Interviewer: A tyrosine stands on a helix of our target, superoxide dismutase, at a site it shares with histidines, glutamates and a loop bearing a phenylalanine. The binder is an 84-residue minibinder that faces this site with two helices.

The target sequence is MALTLPNVPYLNSGIPGLLTPHAVQIHVTKHHQGYITAANNLLKGSPFAGKSVEEIIKAADGPIFNNVAQHFNHSFYWECLTEQKKGISEAVESVLTKTFGSIKDFKDQFLQKASTVFGSGWVYLSKDPSGGLVIKQYANALNPIKEGGIPLLTVDAWEHNWYIDYENRKAEFFERFFDHVNWSFVELKFKAAGLI

The starting binder is SSDDDDDNGGGGGGGSLEDQIRRVQMLVENIYNTMADLLMLMEYLAESGEDNSDRIEDLQARYAVLAEQYPVYMKIKEELMAKL

Folding the sequences together gives this model.
Amino acid sequence: MALTLPNVPYLNSGIPGLLTPHAVQIHVTKHHQGYITAANNLLKGSPFAGKSVEEIIKAADGPIFNNVAQHFNHSFYWECLTEQKKGISEAVESVLTKTFGSIKDFKDQFLQKASTVFGSGWVYLSKDPSGGLVIKQYANALNPIKEGGIPLLTVDAWEHNWYIDYENRKAEFFERFFDHVNWSFVELKFKAAGLI
Amino acid sequence: SSDDDDDNGGGGGGGSLEDQIRRVQMLVENIYNTMADLLMLMEYLAESGEDNSDRIEDLQARYAVLAEQYPVYMKIKEELMAKL
């Protein structure tokens, strides 16, 4: 089955206070679509044709892995953002506080990792294979699925994520990021991971 | 190991030879991917129909810095691989 772009509810509106419509449209329709197009071309006739995205991420290497994993990373990232601000639930807040000390400490740690990614990569909050909550940087196209983890929240640390709106001011983007996290989506991921 | 453990500003950092090769290989791939990302950004800005010459010039300068670094790290990788 060919990979396709997911529905991005804010594709035409952008996310006021974070990303303009133009920035979102370029990121989705050029960058993410580019990964999809490359992945579909590479998958045709390969041993991975017909495998799920997660199966491919776990088993593939090289260009097939890179393009399929970037499709996953971007699809997951779009779900982590929302134009409709909603607060974090008490259940999610309690779990994060238990692990990281406070919501402020969690956010500070997550943003510190995002701001210090070398070159291109991703930052994920995930449940690792041992069952613990971790915040990790992932170089390039890497993500928690490759290593048996369960993704819960991500931010894109590739230059194309902020450049159009922020140029060299990536710290400003990351400072605004948490005001626009889709906490309803994050809560669903916590539930599916057995954390609440 | 976590990505935090990969920081090594100098050559000859800690860890096994295999760990050193792994770290420099990830760095080489990262520089290459970042260069490619900058080129794609320049292409999209050039196609927009707006005058983005200042932004494209900025991206070209960033690309040039990485283009100087890439062969240096490729050589470090090759030297480490030769010790296998």

What kind of evidence do we have?

Designer: Every structure and binding effect here is computed, and none is measured. Each round alters the binder and compares it with the template, the best design so far.

Interviewer: We begin with threonine in place of Asp37. On the binder's first helix, this aspartate packs against the target's Trp158 and His160 and hydrogen-bonds to His160 and the Glu159 backbone. Does the change reduce affinity?

Designer: No, predicted affinity increases, and this becomes the template. Thr37 simply rests against His160. Binder Asn30 gains a hydrogen bond to target Asn140, while binder Thr34 and Leu41 lose some contacts. Removing a negative charge beside the target's Glu159 may outweigh the lost bonds.

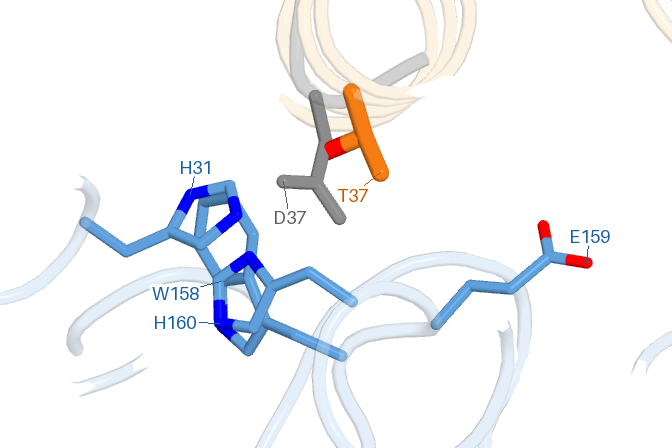
Threonine in place of Asp37 near target Trp158, Glu159 and His160, with the old side chain gray, the new one orange and target residues blue. Dashes in these pictures mark polar contacts in a single prediction; the discussion ignores those that don't recur across predictions.

Interviewer: Next is glutamine in place of Asn30, which hydrogen-bonds to the target's Asn140 and to the backbone of Phe118 and Ser120. Should we consider it a gain-of-binding variant?

Designer: No, it is predicted to lose a great deal of binding, and no reliable pose emerges. Glutamine has the same amide on a chain one carbon longer, so it probably overshoots the partners that asparagine reaches.

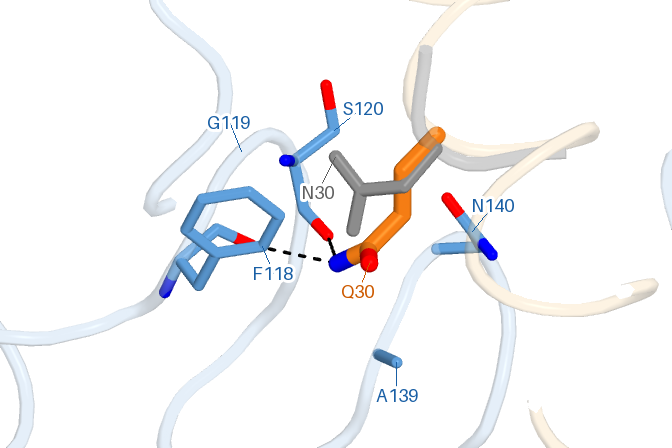
Glutamine in place of Asn30, with target Phe118, Ser120 and Asn140.

Interviewer: Now take tyrosines in place of Leu41 and Arg55, and isoleucine in place of Arg62. The leucine leans on the target's Tyr163. From the second helix, Arg55 forms a salt bridge with target Glu167 and bonds to the Ile164 backbone, while Arg62 pairs with Glu159. Tell me if this compromises binding.

Designer: Yes, predicted binding is badly compromised, with no dependable placement of the binder. Removing two positive charges opposite glutamates is a plausible cause, though the three changes can't be separated.

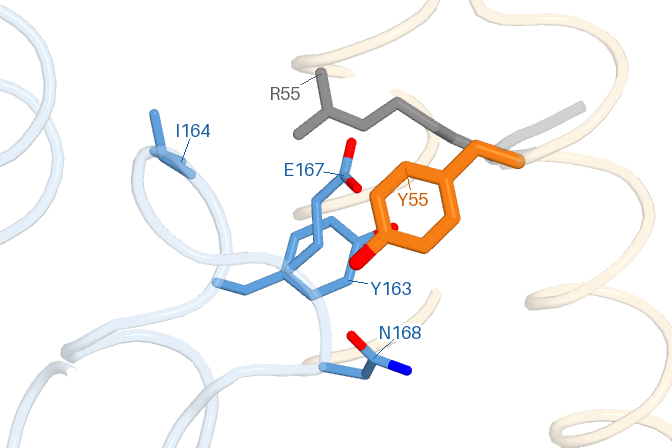
Tyrosine in place of Arg55, laid onto the earlier pose near target Tyr163, Ile164 and Glu167.

Interviewer: Binder Asn33 hydrogen-bonds to the target's Asn140 and touches Trp158. Would tyrosine in its place strengthen the grip?

Designer: No, the modelled grip weakens. Tyr33 packs on both residues and bonds to target Asn66, but the bond to Asn140 goes, as does binder Asn30's packing there. A compact amide seems to suit this spot better than a large ring.

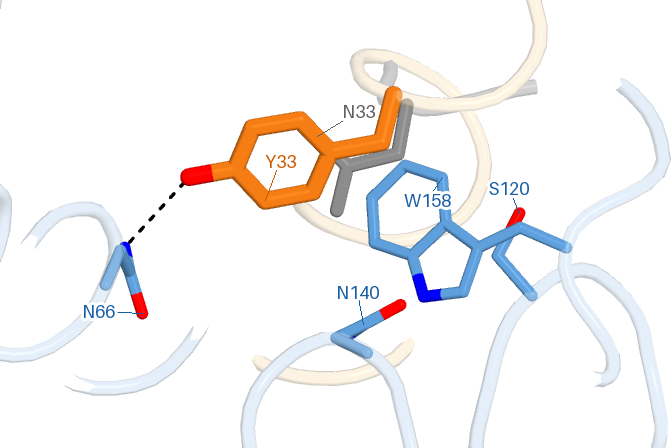
Tyrosine in place of Asn33, with target Asn66, Asn140 and Trp158.

Interviewer: What is your verdict on lysine in place of Arg62, the salt-bridge partner of target Glu159: help, hindrance or neither?

Designer: A major hindrance in the prediction, which no longer settles on a pose. Lysine keeps the charge, so the bridge probably depends on arginine's reach and its broad guanidinium group, which can donate several hydrogen bonds.

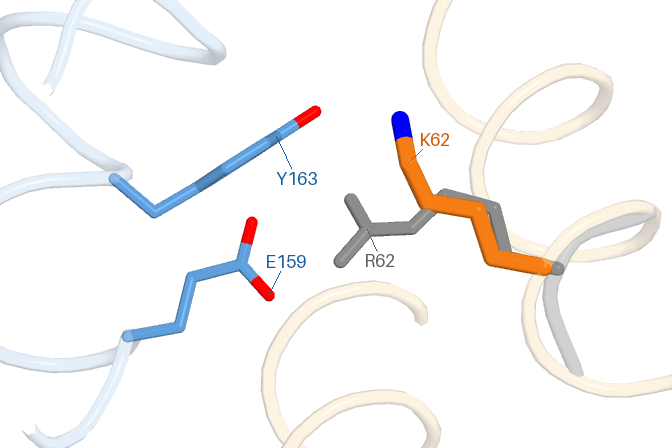
Lysine in place of Arg62, laid onto the earlier pose beside target Glu159 and Tyr163.

Interviewer: On the second helix, Leu59 packs against the target's Tyr163. What is the net effect of methionine in its place?

Designer: A net loss in computed binding. Met59 touches the same tyrosine, so the contacts don't explain it. Leucine's compact, branched shape may just fit better.

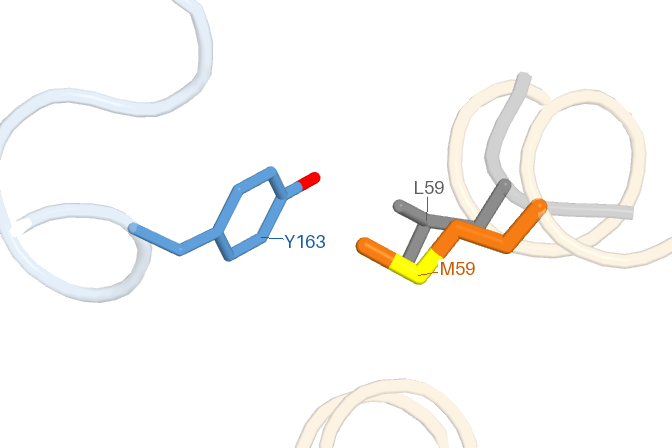
Methionine in place of Leu59, beside target Tyr163.

Interviewer: Consider glutamate in place of Asn33 with phenylalanine in place of Thr37. The asparagine bonds to target Asn140 and touches Trp158, and the threonine rests on His160. Does the pair reduce affinity?

Designer: Yes, predicted affinity falls sharply. Glu33 trades Asn140 for a bond to target Tyr35, and Phe37 touches the target's His31, Glu159, His160 and Tyr163. But the binder shifts, and its Leu27 leaves target Phe118 while its Asn30 loses both bonds to the target's backbone. The ring may wedge the helix out of position, though the glutamate could also be responsible.

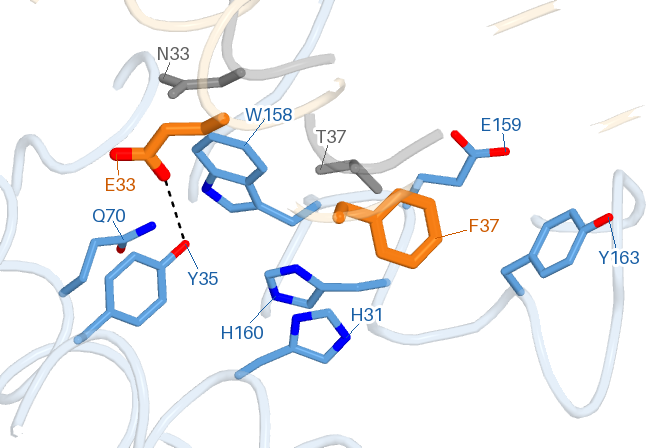
Phenylalanine in place of Thr37 and glutamate in place of Asn33, with target His31, Tyr35, Trp158 and His160.

Interviewer: This round puts aspartate in place of Glu29, tyrosine in place of Thr37 and leucine in place of Tyr44. Glu29 only grazes the target's Asn66 and Asn140, Thr37 meets His160, and Tyr44 lies against Ile26. Is this a gain-of-binding variant?

Designer: No, it loses heavily in the prediction, and the binder has no convincing position. A ring at binder position 37 again accompanies a large loss, which hints at limited room, but again it comes with other changes.

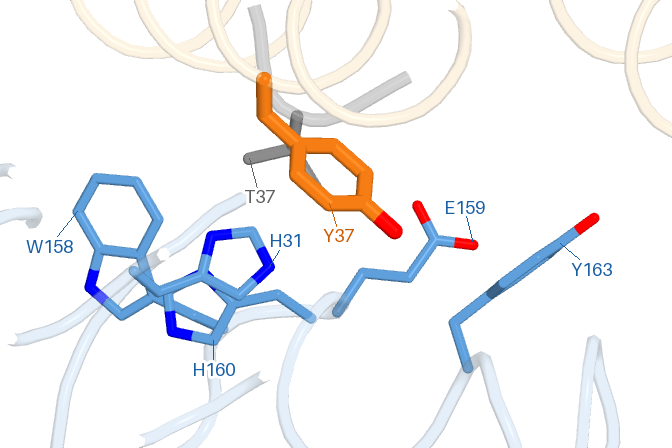
Tyrosine in place of Thr37, with target His31, Trp158, Glu159 and His160.

Interviewer: Tell me if lysine in place of Tyr44, with phenylalanine in place of Arg55, compromises binding. The tyrosine covers target Ile26, and the arginine engages Glu167 and the Ile164 backbone.

Designer: Yes, severely in the model, which leaves the pose uncertain. The variant puts a charge by a hydrophobic residue and a hydrophobic ring by a charge. Either mismatch could hurt.

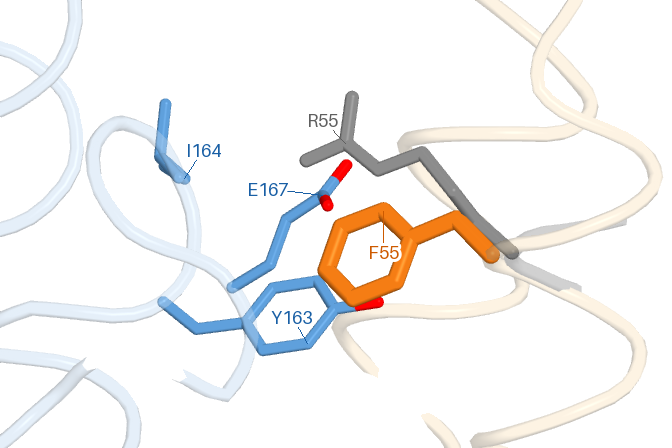
Phenylalanine in place of Arg55, laid onto the earlier pose near target Tyr163, Ile164 and Glu167.

Interviewer: Would valine in place of Leu41 and phenylalanine in place of Tyr44 strengthen the grip? The originals pack on target Tyr163 and Ile26, respectively.

Designer: No, the predicted grip is far weaker, without a trustworthy pose. Valine is shorter and less comfortable in a helix, and phenylalanine lacks the hydroxyl. Either could matter, conservative as both changes look.

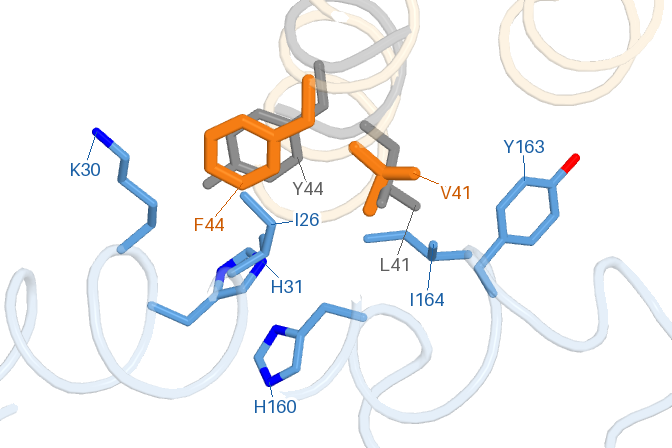
Valine in place of Leu41 and phenylalanine in place of Tyr44, with target Ile26, His31 and Tyr163.

Interviewer: Back to Leu59 and its contact with target Tyr163. Is phenylalanine in its place a help, a hindrance or neither?

Designer: A large hindrance, as computed, although Phe59 still packs on the tyrosine. With methionine also worse, I infer that the exact shape matters here and that hydrophobicity alone isn't enough.

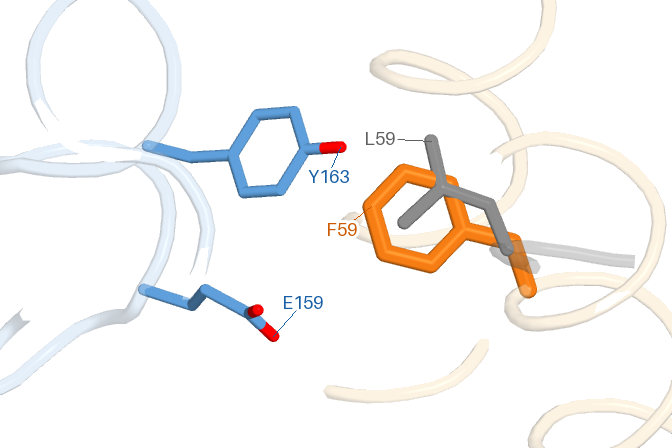
Phenylalanine in place of Leu59, with target Glu159 and Tyr163.

Interviewer: Next come glutamate in place of Asp7, glutamine in place of Asn8 and glutamine in place of Leu38. The first two sit in the binder's opening loop without steady target contacts, and Leu38, on the first helix, just brushes target Glu159. What is the net effect?

Designer: A net gain in predicted binding, and all three enter the template. Gln38 hydrogen-bonds to Glu159, Gln8 skims target Phe118, and Glu7 finds no lasting partner. Binder Thr34 regains a bond to target Ser120, while binder Thr37 and Leu41 add packing on Glu159 and His160. An amide should suit a carboxylate better than leucine does, but this round doesn't isolate that change.

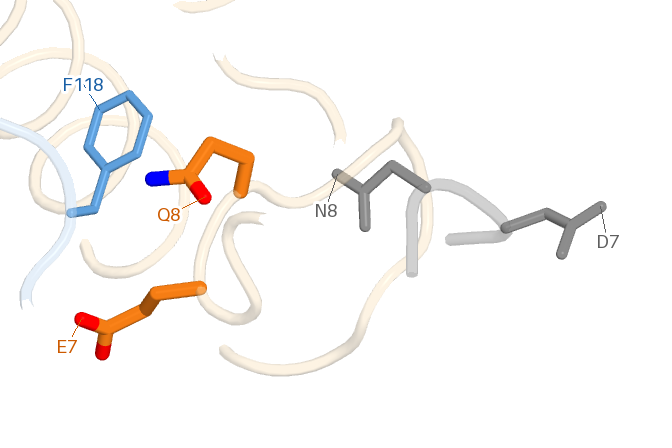
Glutamate in place of Asp7 and glutamine in place of Asn8, with target Phe118 and the old binder laid onto the new pose.

Interviewer: Binder Met26 packs on the target's Ala139 and Leu142, and its backbone bonds to Asn140. Does threonine in its place reduce affinity?

Designer: No, predicted affinity seems steady, and the template keeps methionine. Thr26 loses the packing but retains the backbone bond, and binder Arg55 picks up contact with target Tyr163. The methionine's packing appears dispensable.

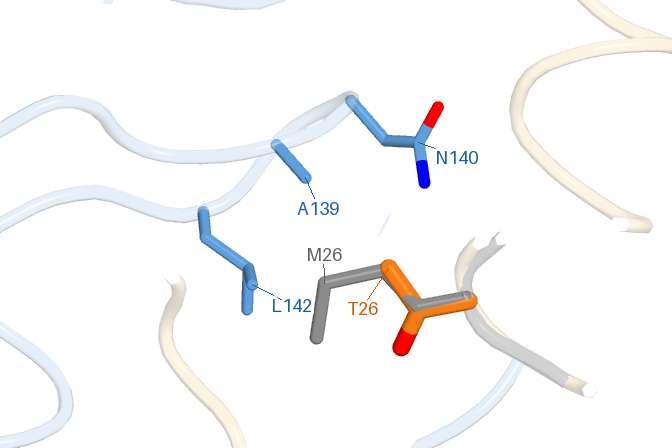
Threonine in place of Met26, with target Ala139, Asn140 and Leu142.

Interviewer: Should glycine in place of Gln8, which only skims target Phe118, count as a gain-of-binding variant?

Designer: No, the predicted effect is neutral, so Gln8 stays. Glycine makes no steady contact. That suggests the earlier gain owes little to the side chain at binder position 8.

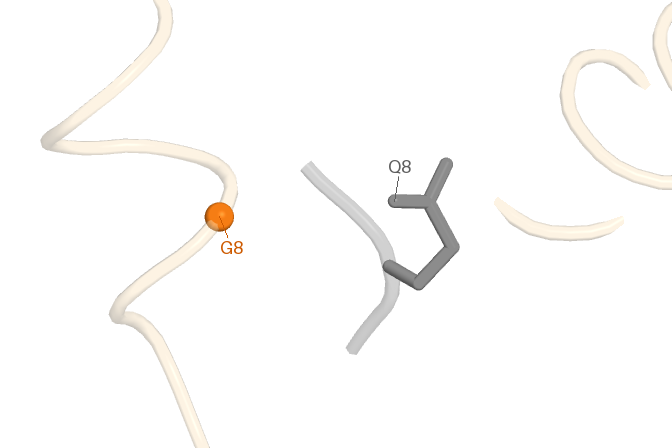
Glycine in place of Gln8, with the old binder laid onto the new pose and no target residue close enough to draw.

Interviewer: Now we have leucine in place of Glu7 in the loop, and methionine in place of Gln69 on the second helix. Neither original holds a steady target contact. Tell me if this compromises binding.

Designer: It doesn't; predicted binding strengthens, and both join the template. Met69 packs on target Phe118, while Leu7 still has no regular partner. Binder Thr34 adds packing on target Gly119 and a bond to the Ser120 backbone. Covering the aromatic ring with a flexible hydrophobic chain is a likely benefit, though I can't exclude a contribution from the loop change.

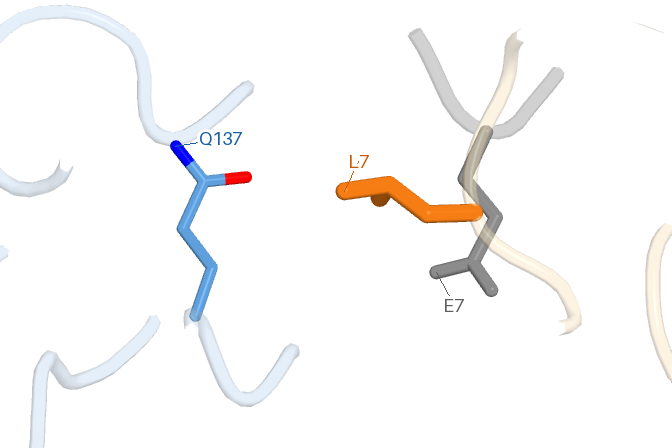
Leucine in place of Glu7, with target Gln137 and the old binder laid onto the new pose.

Interviewer: Binder Arg55 now packs on the target's Tyr163 and Glu167, forms a salt bridge with the latter, and bonds to Tyr163 through its own backbone. Would lysine in its place strengthen the grip?

Designer: No, modelled binding stays roughly where it is, and arginine remains. Lys55 loses the salt bridge and the packing on Tyr163, but keeps the backbone bond, touches Glu167 and bonds to the target's Ile164 backbone. A long, positive side chain seems sufficient here, unlike at binder position 62.

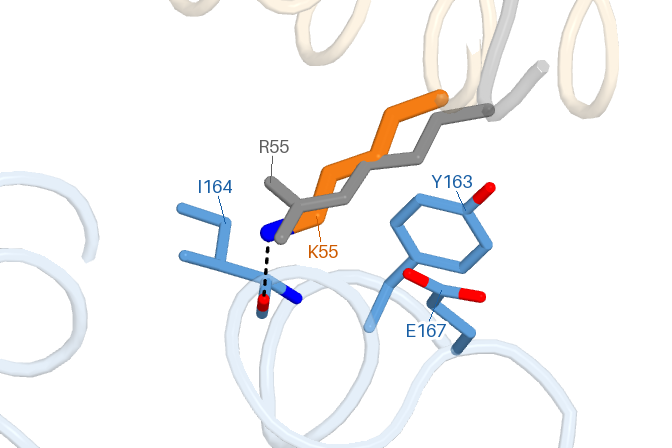
Lysine in place of Arg55, with target Tyr163, Ile164 and Glu167.

Interviewer: What is your verdict on isoleucine in place of Arg55, with those same contacts at stake, plus serine in place of Asp58, which hydrogen-bonds to target Tyr163?

Designer: A serious hindrance by prediction, with no well-defined pose. Isoleucine offers target Glu167 no charge, and serine may be too short to reach the tyrosine. Their separate effects are unknown.

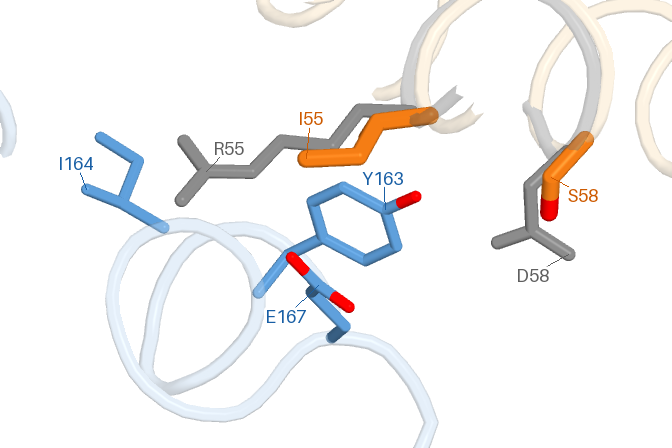
Isoleucine in place of Arg55 and serine in place of Asp58, laid onto the earlier pose near target Tyr163, Ile164 and Glu167.

Interviewer: Which design comes out best overall?

Designer: The template carrying Leu7, Gln8, Thr37, Gln38 and Met69. It is predicted to bind far better than the starting design, with a confidently modelled interface.

Its sequence is SSDDDDLQGGGGGGGSLEDQIRRVQMLVENIYNTMATQLMLMEYLAESGEDNSDRIEDLQARYAVLAEMYPVYMKIKEELMAKL

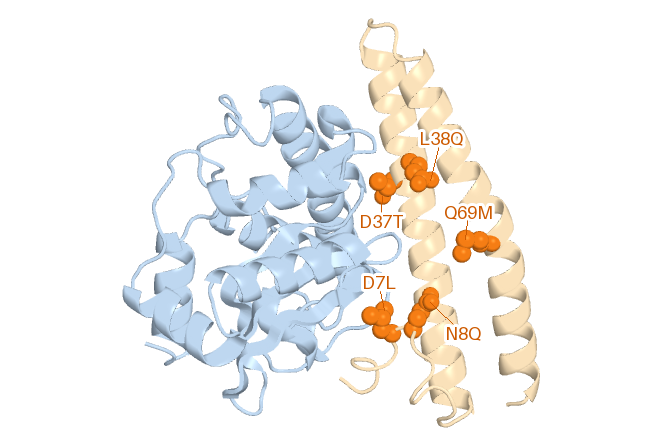
The final complex, with the target pale blue, the binder pale orange and side chains that differ from the start as orange spheres.

Interviewer: So what does this target want from a binder?

Designer: The predictions favor short polar side chains along the first helix: Asn30, Asn33 and Thr34 bonding to the target's Phe118 backbone, Ser120 and Asn140, and a small, uncharged Thr37 against His160. Opposite target Glu159 they favor arginine specifically at position 62, and probably glutamine at 38. Opposite Glu167, position 55 takes arginine or lysine.

In the best model, binder Leu41, Asp58 and Leu59 surround target Tyr163, and binder Tyr44 covers Ile26, Lys30 and His31. The binder's hydrophobic Leu27, Ile31 and Met69 gather around target Phe118. Binder positions 8 and 26 appear more forgiving.

The predictions argue against lengthening Asn30, placing tyrosine at 33, or swapping Leu59 for methionine or phenylalanine. Rings at 37, uncharged residues at 55 and replacements of Leu41, Tyr44 or Asp58 also look risky, though that evidence comes only from combined changes.